# Designing a minibinder for an IS200-like transposase domain

The target is a transposase IS200-like domain-containing protein from Planctomycetota, possibly just one domain of it: MRLQDDPIAFFLTWTCYGTWMPGDDRGWTKWHCGDQVPQPRLADWCRDKMVDSAVLLLPEQRTMIESVVREHCEKRCWCLHAVNCRTNHCHVVVTAPNYDGEQVRDQLKSWGKRRMKERERQLGVAEECVRDRWWTRKGSVRYLFDEDSLSAATTYASEAQDVGGSSANSL

The starting design is a 74-residue minibinder: NPFRDAFDAYRANLQRFPLSEQQRQEFLRQFQQRLDRIEEGYRRRGRFTEDDLEALNVLWSDDMFAAFEAARRQ

Co-folded model of the target and the binder:
Amino acid sequence: MRLQDDPIAFFLTWTCYGTWMPGDDRGWTKWHCGDQVPQPRLADWCRDKMVDSAVLLLPEQRTMIESVVREHCEKRCWCLHAVNCRTNHCHVVVTAPNYDGEQVRDQLKSWGKRRMKERERQLGVAEECVRDRWWTRKGSVRYLFDEDSLSAATTYASEAQDVGGSSANSL
Amino acid sequence: NPFRDAFDAYRANLQRFPLSEQQRQEFLRQFQQRLDRIEEGYRRRGRFTEDDLEALNVLWSDDMFAAFEAARRQ
């Protein structure tokens, strides 16, 4: 009987608190083949129902999140194939033997949240005003079992967010 | 209806991938089926929750990548 093969990598995606991924205009509108179609009505509806304001990441915050991912992967000796943080979500493609993808996702999200809170404190935000909710609770984890899937995920993560300058008419 | 809008957005994005019509219809069918389950929960509770938003974001991410991956294999 065939035993399950081990994955060679994980494709991780998580979303900022209170946002609907395709409805918020940013890297998604530049995705190849033209852009993903924004869905602003659902995003508006989500904002109306949430108690706290939605999190949208500033350019420097996106850079900091990507740096956290790189630093943690280096510390853990995980092979990072791609990281791309946009205004309202982050994609990561990573090889991490002996971990499941959910563990890897949760560690990266946790360190990202910690870095964002630390940054707010450095900017003088009073402790009781430091934001606690940065991400949705979980996110997507895809287990990748072959090089073709790994290549596809790496391309998707790298290009899906900002591919307007490359060949938008090809996959 | 935000669920209809989500479906229409997925369909529009799939049109940008070099998929066969058979593949496209299968991806649409699968997306609609999973979307309907989320909508059923919403209608049963009478309110939209953070878990619903999570489910929608996961559905979108998973199904868009699956379609992208299938298109690359063409």

The target's site includes a loop from Tyr17 to Pro22, a basic stretch from Arg133 to Gly139, strand residues such as Phe11, Ser140 and Arg142, and a helix bearing Ala152 and Tyr156. The binder meets it mainly through helix 3. All structures here are computed, so every effect on binding is a prediction, not a measurement. Mutations are always in the binder, and each mutant is made from, and compared with, the best design so far.

## Helix 3 and the loop before it

Can you say whether p.Phe48Ile, p.Leu53Tyr and p.Arg73Tyr together raise binding? Phe48 rests on the target's Trp45, Leu53 lies against its Gly18, Thr19 and Trp20, and Arg73 grazes its Ser149.

Prediction: They don't; they lower it sharply. No reliable complex forms in the model. Losing the ring at 48 or crowding the target's loop could contribute, but the three effects cannot be separated.

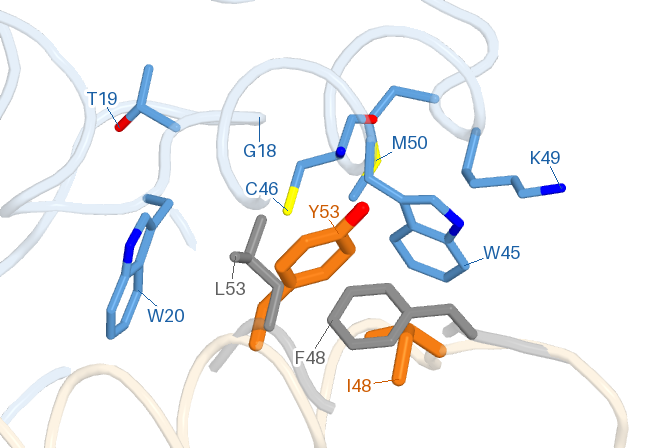
Mutations p.Leu53Tyr and p.Phe48Ile, laid onto the earlier pose near the target's Trp20 and Trp45, with old side chains gray, new ones orange and target residues blue. These views use one predicted model apiece and draw its polar contacts as dashes; some don't hold up in repeat predictions, and the text doesn't count them.

Do p.Asp5Ser, p.Phe48Trp and p.Leu53Tyr improve binding? Asp5 has no lasting contact, while Phe48 and Leu53 lean on the target's Trp45 and Gly18–Trp20 stretch, respectively.

Prediction: No, they make it plainly worse. Ser5 stays out of contact, Trp48 still meets the target's Trp45, and Tyr53 hydrogen-bonds to the backbone of its Gly18–Trp20 and reaches its Cys46 and Thr136. Tyrosine at 53 can evidently be accommodated, but the contacts don't explain the decline.

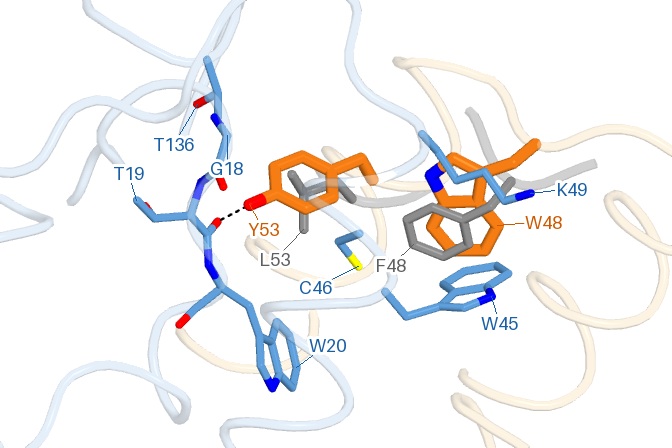
Mutations p.Leu53Tyr and p.Phe48Trp near the target's Gly18, Thr19, Trp20 and Trp45.

Could p.Asn57Arg weaken the interaction? Asn57 sits against the target's Thr15 and Trp20 and hydrogen-bonds to the backbone of its Thr19 and Met21.

Prediction: Yes, it likely weakens it greatly, and the model cannot place the binder with any certainty. A short amide can both donate and accept hydrogen bonds at close range. Arginine is probably too long for this spot, and its charged tip only donates.

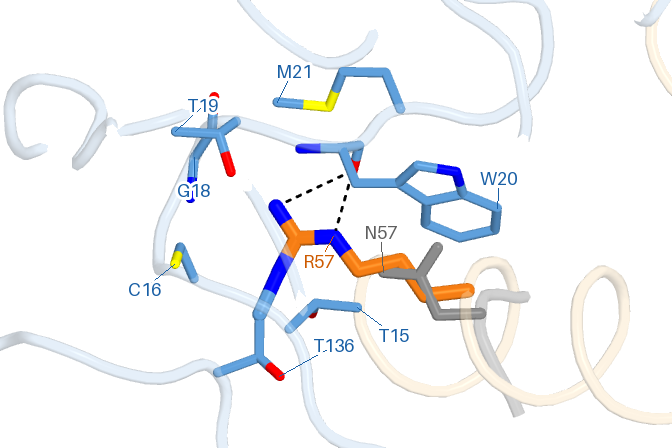
Mutation p.Asn57Arg near the target's Thr15, Thr19, Trp20 and Met21.

What happens to binding in the p.Arg72Gln mutant? Arg72, near the end of helix 3, hydrogen-bonds to the target's Ser151 and touches its Ala152.

Prediction: It likely stays put. Gln72 loses the bond and only brushes the target's Ala152, while the binder's Asn57 gains contact with the target's Met21. A bond at the rim may be worth little because water can replace it. Arg72 is retained.

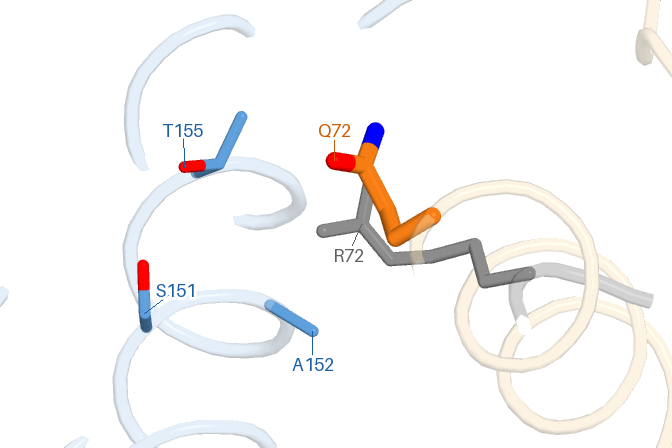
Mutation p.Arg72Gln beside the target's Ser151, Ala152 and Thr155.

Can you say whether p.Phe48Leu, p.Leu56Arg and p.Ala66Glu raise binding? Phe48 contacts the target's Trp45, Leu56 covers its Trp20, and Ala66 just reaches its Arg142.

Prediction: They don't; it falls steeply, with no dependable bound structure. Putting a charge in place of the leucine on the target's Trp20 is a plausible cause, although position 48 also loses its ring.

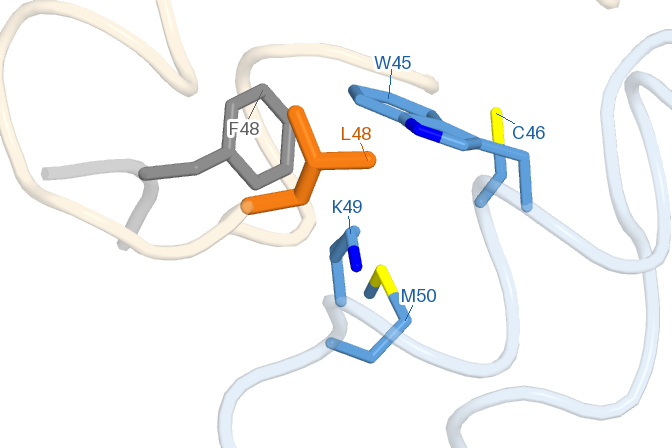
Mutation p.Phe48Leu near the target's Trp45, Cys46 and Lys49.

Do p.Pro2Trp, p.Phe48Met and p.Glu69Pro improve binding? Pro2 makes no steady contact, Phe48 lies on the target's Trp45, and Glu69 hydrogen-bonds to its Ser149.

Prediction: No, they make it much worse, and the binder finds no convincing position. Proline lacks the backbone NH that a helix needs, so Pro69 may distort helix 3, though the other mutations could share the blame.

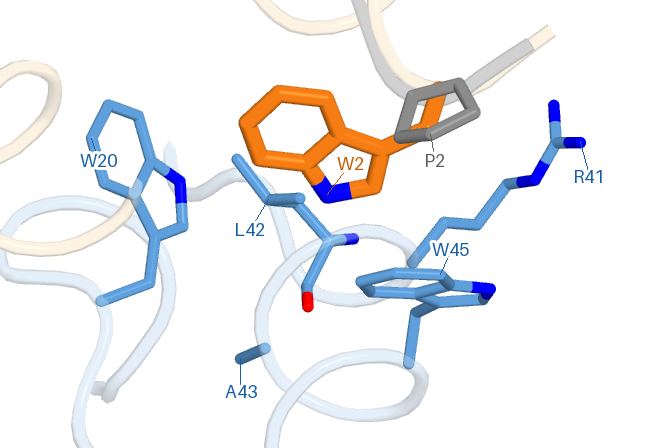
Mutation p.Pro2Trp, laid onto the earlier pose near the target's Trp20, Leu42 and Trp45.

Could p.Phe48Leu, p.Asp51Phe and p.Phe68Leu weaken the interaction? Besides Phe48 on the target's Trp45, they replace Asp51, which forms a salt bridge with its Arg137, and Phe68, which rests on its Ala152, Thr155 and Tyr156.

Prediction: Yes, likely by a wide margin, and no trustworthy complex emerges. Two rings and a charge pair go at once. Every mutant with a nonaromatic residue at 48 has fared this badly, which suggests a ring helps there, but each carries other mutations too.

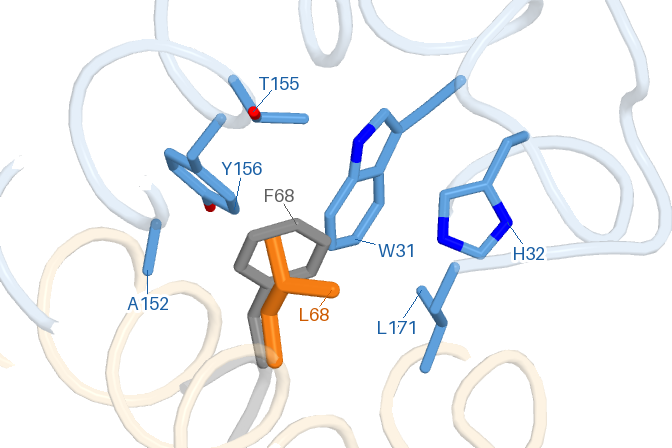
Mutation p.Phe68Leu, laid onto the earlier pose by the target's Ala152, Thr155 and Tyr156.

## The target's basic stretch and the binder's helix 1

What happens to binding with p.Glu54Asp? Glu54 hydrogen-bonds to the target's Thr136 and the backbone of its Gly139, and lies against its Lys138.

Prediction: It likely goes up, and this mutant becomes the best design so far. Asp54 gives up the target's Thr136 but bonds to the backbone of both Lys138 and Gly139. Elsewhere, the binder's Val58 reaches the target's Ser140, and its Asp62 and Arg73 pair with the target's Arg142 and Asp148, respectively, while its Glu50 loses a salt bridge to the target's Arg137. One methylene fewer may let the carboxylate meet the backbone NH groups with the helix seated more snugly.

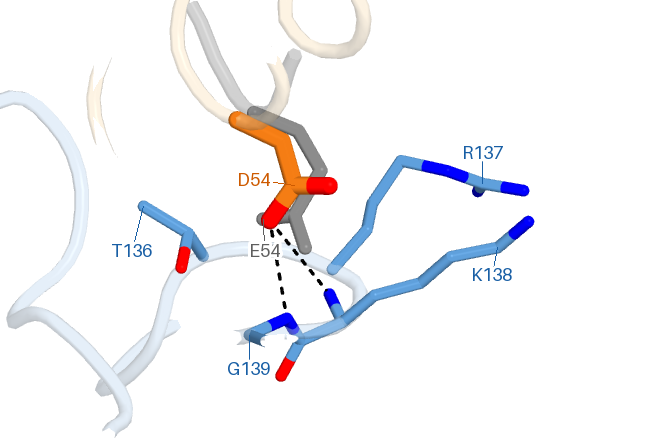
Mutation p.Glu54Asp beside the target's Thr136, Arg137, Lys138 and Gly139.

Can you say whether p.Arg16Tyr raises binding? Arg16, in helix 1, only skims the target's Val163.

Prediction: It doesn't; binding is flat. Tyr16 finds no lasting partner, and the bridge from the binder's Arg73 to the target's Asp148 disappears, suggesting that neither contact matters much. Arg16 stays.

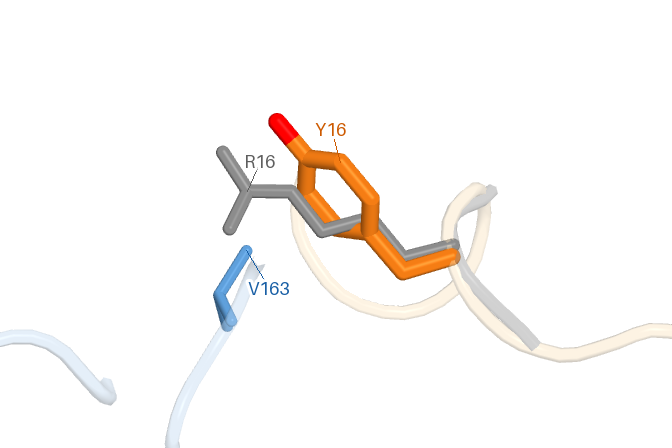
Mutation p.Arg16Tyr near the target's Val163, with the old binder laid onto the new pose.

Does p.Val58Phe improve binding? Val58 fits against the target's Gly139 and Ser140.

Prediction: No, it makes binding far worse, leaving no credible docked arrangement. Glycine has no side chain, so valine here lies close to the target's backbone, where there is probably no room for a ring.

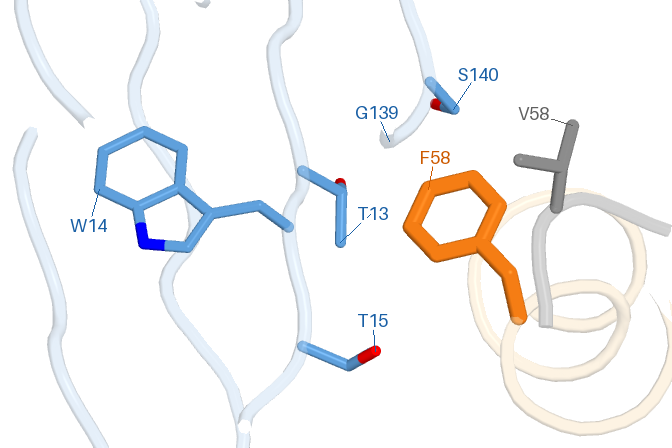
Mutation p.Val58Phe near the target's Thr13, Thr15, Gly139 and Ser140.

Could p.Asn13Lys, p.Arg16Ala and p.Glu50Arg weaken the interaction? Asn13 and Arg16 graze the target's Ser167 and Val163, respectively. Glu50 touches its Tyr17 and forms a salt bridge with its Arg133.

Prediction: Yes, likely severely, and the model settles on no firm binding mode. Arg50 would bring positive charge to an already basic patch, making repulsion a reasonable suspect, though it is not tested alone.

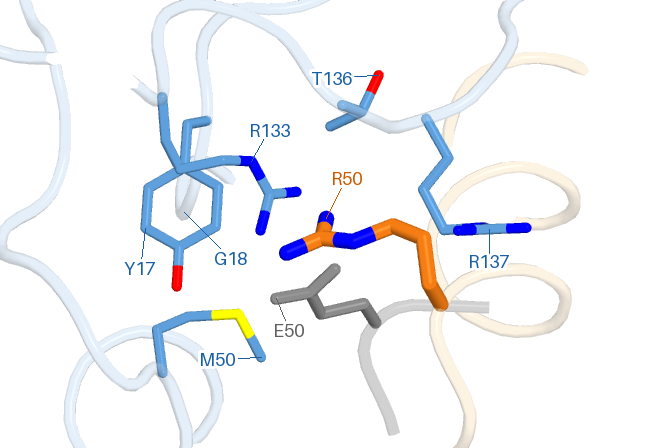
Mutation p.Glu50Arg, laid onto the earlier pose near the target's Tyr17, Arg133 and Arg137.

## The aromatic surfaces around the target's Trp20 and Tyr156

What happens to binding with p.Pro2Arg, p.Trp60Tyr and p.Asp63Leu? In the current design, Pro2 touches the target's Trp45, Trp60 covers its Trp20, Met21 and Pro22, and Asp63 has no steady partner.

Prediction: It likely goes up, and all three mutations join Asp54 in the best design so far. The binder shifts: Arg2 lies on the target's Trp31, Tyr60 keeps the same three neighbors, and Leu63 remains out of contact. The binder's Ser61 trades the target's Thr13 for Met21, its Glu69 pairs with the target's Arg142, and its Arg72 bonds to the target's Thr155, while its Arg73 loses its bridge. Arginine against an indole ring, or leucine's greater helix propensity, might help, but no single mutation can be credited.

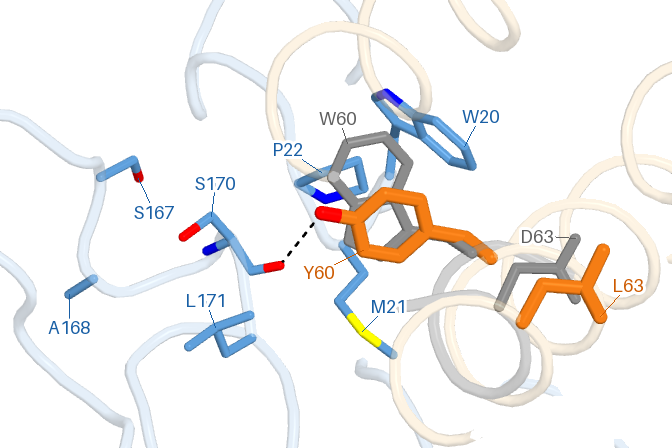
Mutations p.Trp60Tyr and p.Asp63Leu near the target's Trp20, Met21, Pro22 and Leu171.

Can you say whether p.Phe17Leu raises binding? Phe17, in the loop after helix 1, lightly touches the target's Tyr156 and Leu171.

Prediction: It doesn't; binding is about level. Leu17 still brushes the target's Leu171, and the binder's Met64 now meets the target's Tyr156. The ring seems to add little at this edge, and the mutation is not adopted.

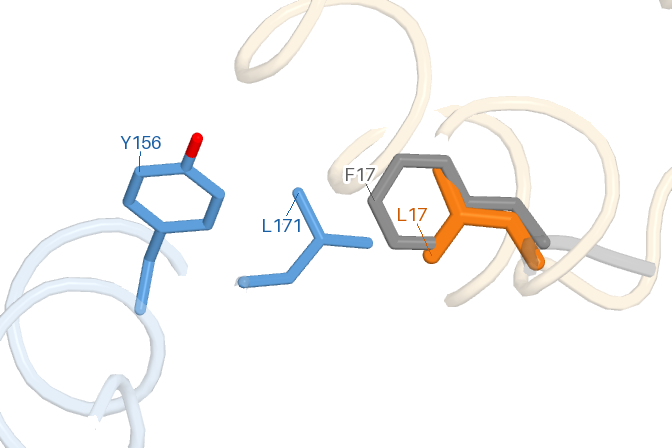
Mutation p.Phe17Leu near the target's Tyr156 and Leu171.

Does p.Phe65Ile improve binding? Phe65 nestles among the target's Phe11, Arg142, Ala152, Ala153 and Tyr156.

Prediction: No, it makes binding much worse, and no well-defined complex remains. Isoleucine is hydrophobic too, but it is shorter and branched near the backbone, so it probably cannot fill a pocket that suits a flat ring.

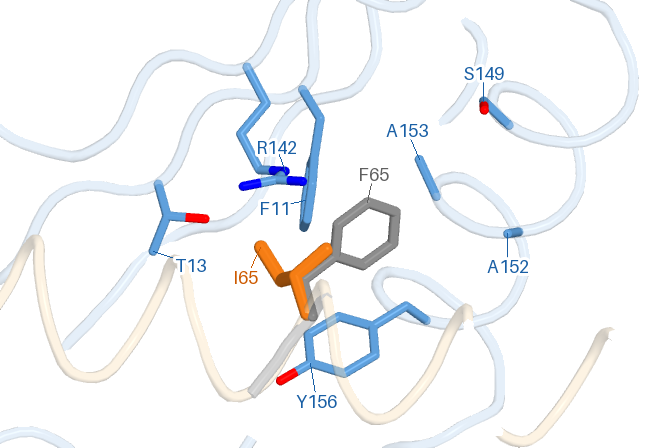
Mutation p.Phe65Ile, laid onto the earlier pose among the target's Phe11, Arg142, Ala152, Ala153 and Tyr156.

Could p.Tyr60Trp, which restores the starting residue, weaken the interaction? Tyr60 spans the target's Trp20, Met21 and Pro22.

Prediction: Unlikely; it should stay similar. The binder moves, and Trp60 keeps the target's Trp20 and Pro22. New contacts with the target's Leu42 and Trp45 come with losses at its Thr15, Met21 and Trp28. Either ring appears to serve, hinting that the earlier three-mutation gain owes more to position 2 or 63. Tyr60 is kept.

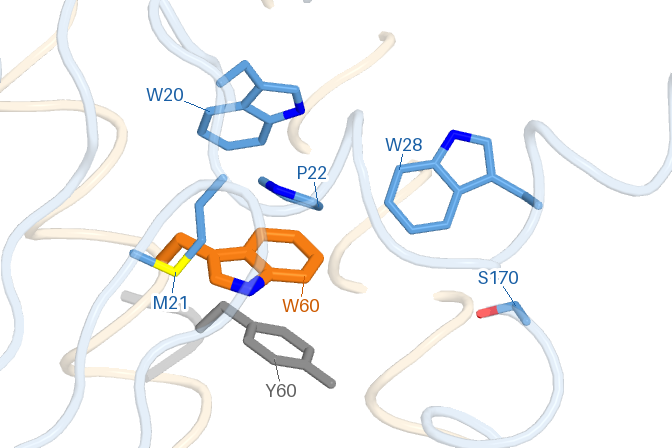
Mutation p.Tyr60Trp against the target's Trp20, Met21 and Pro22.

What happens to binding with p.Arg2Tyr, p.Ala6Glu and p.Met64Thr? Arg2 rests on the target's Trp31, Ala6 on its Trp20, and Met64 on its Leu171.

Prediction: It likely goes down a long way. The binder shifts, with Tyr2 moving to the target's Pro22, Gln39 and Leu42, Glu6 losing contact, and Thr64 only grazing the target's Tyr156. The binder's Leu53 also leaves the target's Gly18 and Thr19, and its Tyr60 leaves the target's Trp20. A carboxylate in place of a small nonpolar group may disrupt packing around that tryptophan, though any of the three could contribute.

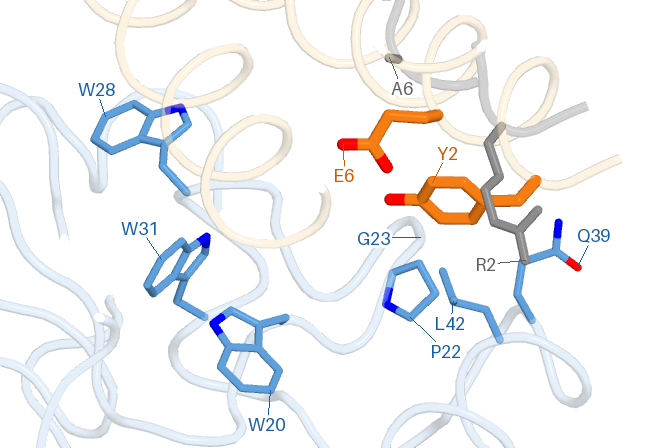
Mutations p.Arg2Tyr and p.Ala6Glu near the target's Trp20, Pro22, Trp31, Gln39 and Leu42.

Can you say whether p.Phe17His raises binding? Phe17 makes only glancing contact with the target's Tyr156 and Leu171.

Prediction: It doesn't; binding barely changes. His17 holds no steady contact, and the binder's Arg72 loses its bond to the target's Thr155. As with leucine, the position appears tolerant, and Phe17 remains.

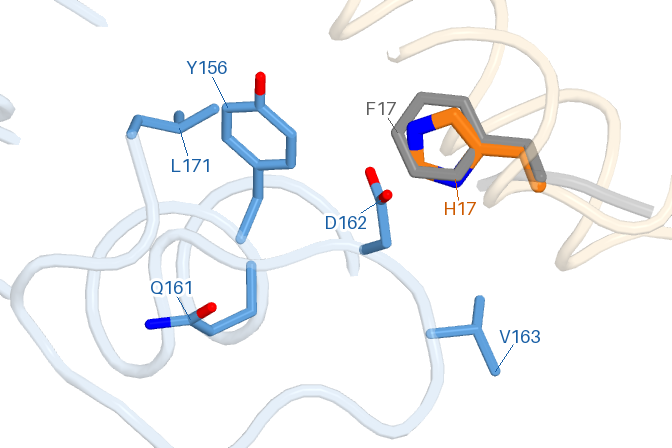
Mutation p.Phe17His near the target's Tyr156, Val163 and Leu171.

Do p.Leu53Val, p.Asn57Tyr and p.Asp62Asn improve binding? Leu53 lies on the target's Gly18–Trp20 stretch and Trp28. Asn57 hydrogen-bonds to its Thr15 and the backbone of its Thr19 and Met21, and Asp62 bonds to its Ser140.

Prediction: No, they make it far worse. The binder is displaced: Val53 keeps only the target's Trp28, Tyr57 touches its Thr15, Trp20 and Leu171 without the old hydrogen bonds, and Asn62 merely brushes its Ser140 and Arg142. The binder's Asp54 also loses its bond to the target's Gly139. The result fits the earlier sign that position 57 needs a compact amide, without isolating that cause.

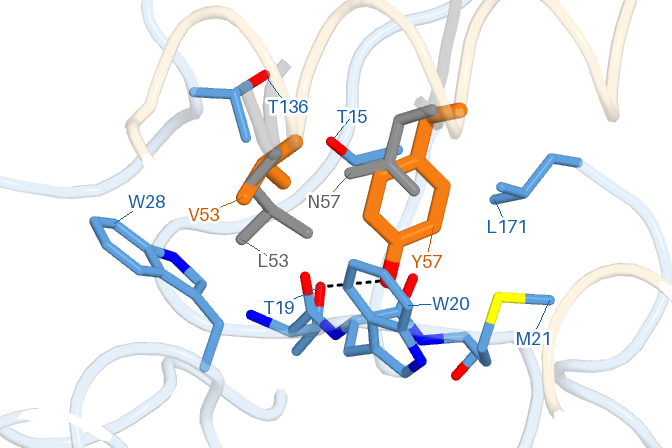
Mutations p.Asn57Tyr and p.Leu53Val near the target's Thr15, Thr19, Trp20, Met21 and Trp28.

## The whole interface

The best design overall carries p.Pro2Arg, p.Glu54Asp, p.Trp60Tyr and p.Asp63Leu. It has a confidently modelled interface and is predicted to bind better than the starting design: NRFRDAFDAYRANLQRFPLSEQQRQEFLRQFQQRLDRIEEGYRRRGRFTEDDLDALNVLYSDLMFAAFEAARRQ

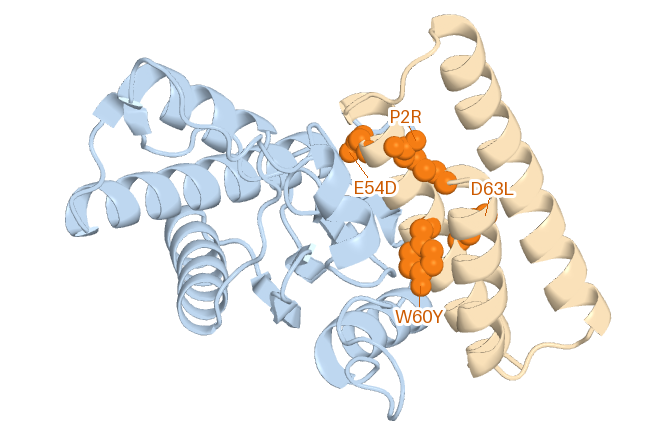
The final complex, with the target pale blue, the binder pale orange and side chains that differ from the start shown as orange spheres.

What does this target want from a binder? The predictions favor a closely fitted helix 3, with the clearest evidence at four positions. These are aspartate at 54 for the backbone of the target's Lys138 and Gly139, asparagine at 57 for the backbone of its Thr19 and Met21, compact valine at 58 over its Gly139, and phenylalanine at 65 in the pocket by its Phe11 and Tyr156. Tyrosine or tryptophan suits position 60.

Less certainly, because the mutations come in groups, they favor nonpolar residues at binder positions 6, 53 and 56 around the target's Trp20, rings at 48 and 68, and acids at 50 and 51 facing the target's Arg133 and Arg137. Arg2 and Leu63 are favored only as part of a set, while binder positions 16, 17 and 72 tolerate the substitutions tried.

The predictions argue against bulk at 57 or 58 and against losing the ring at 65. More tentatively, they discourage charged replacements at 6 or 56, positive charge at 50, and proline within helix 3.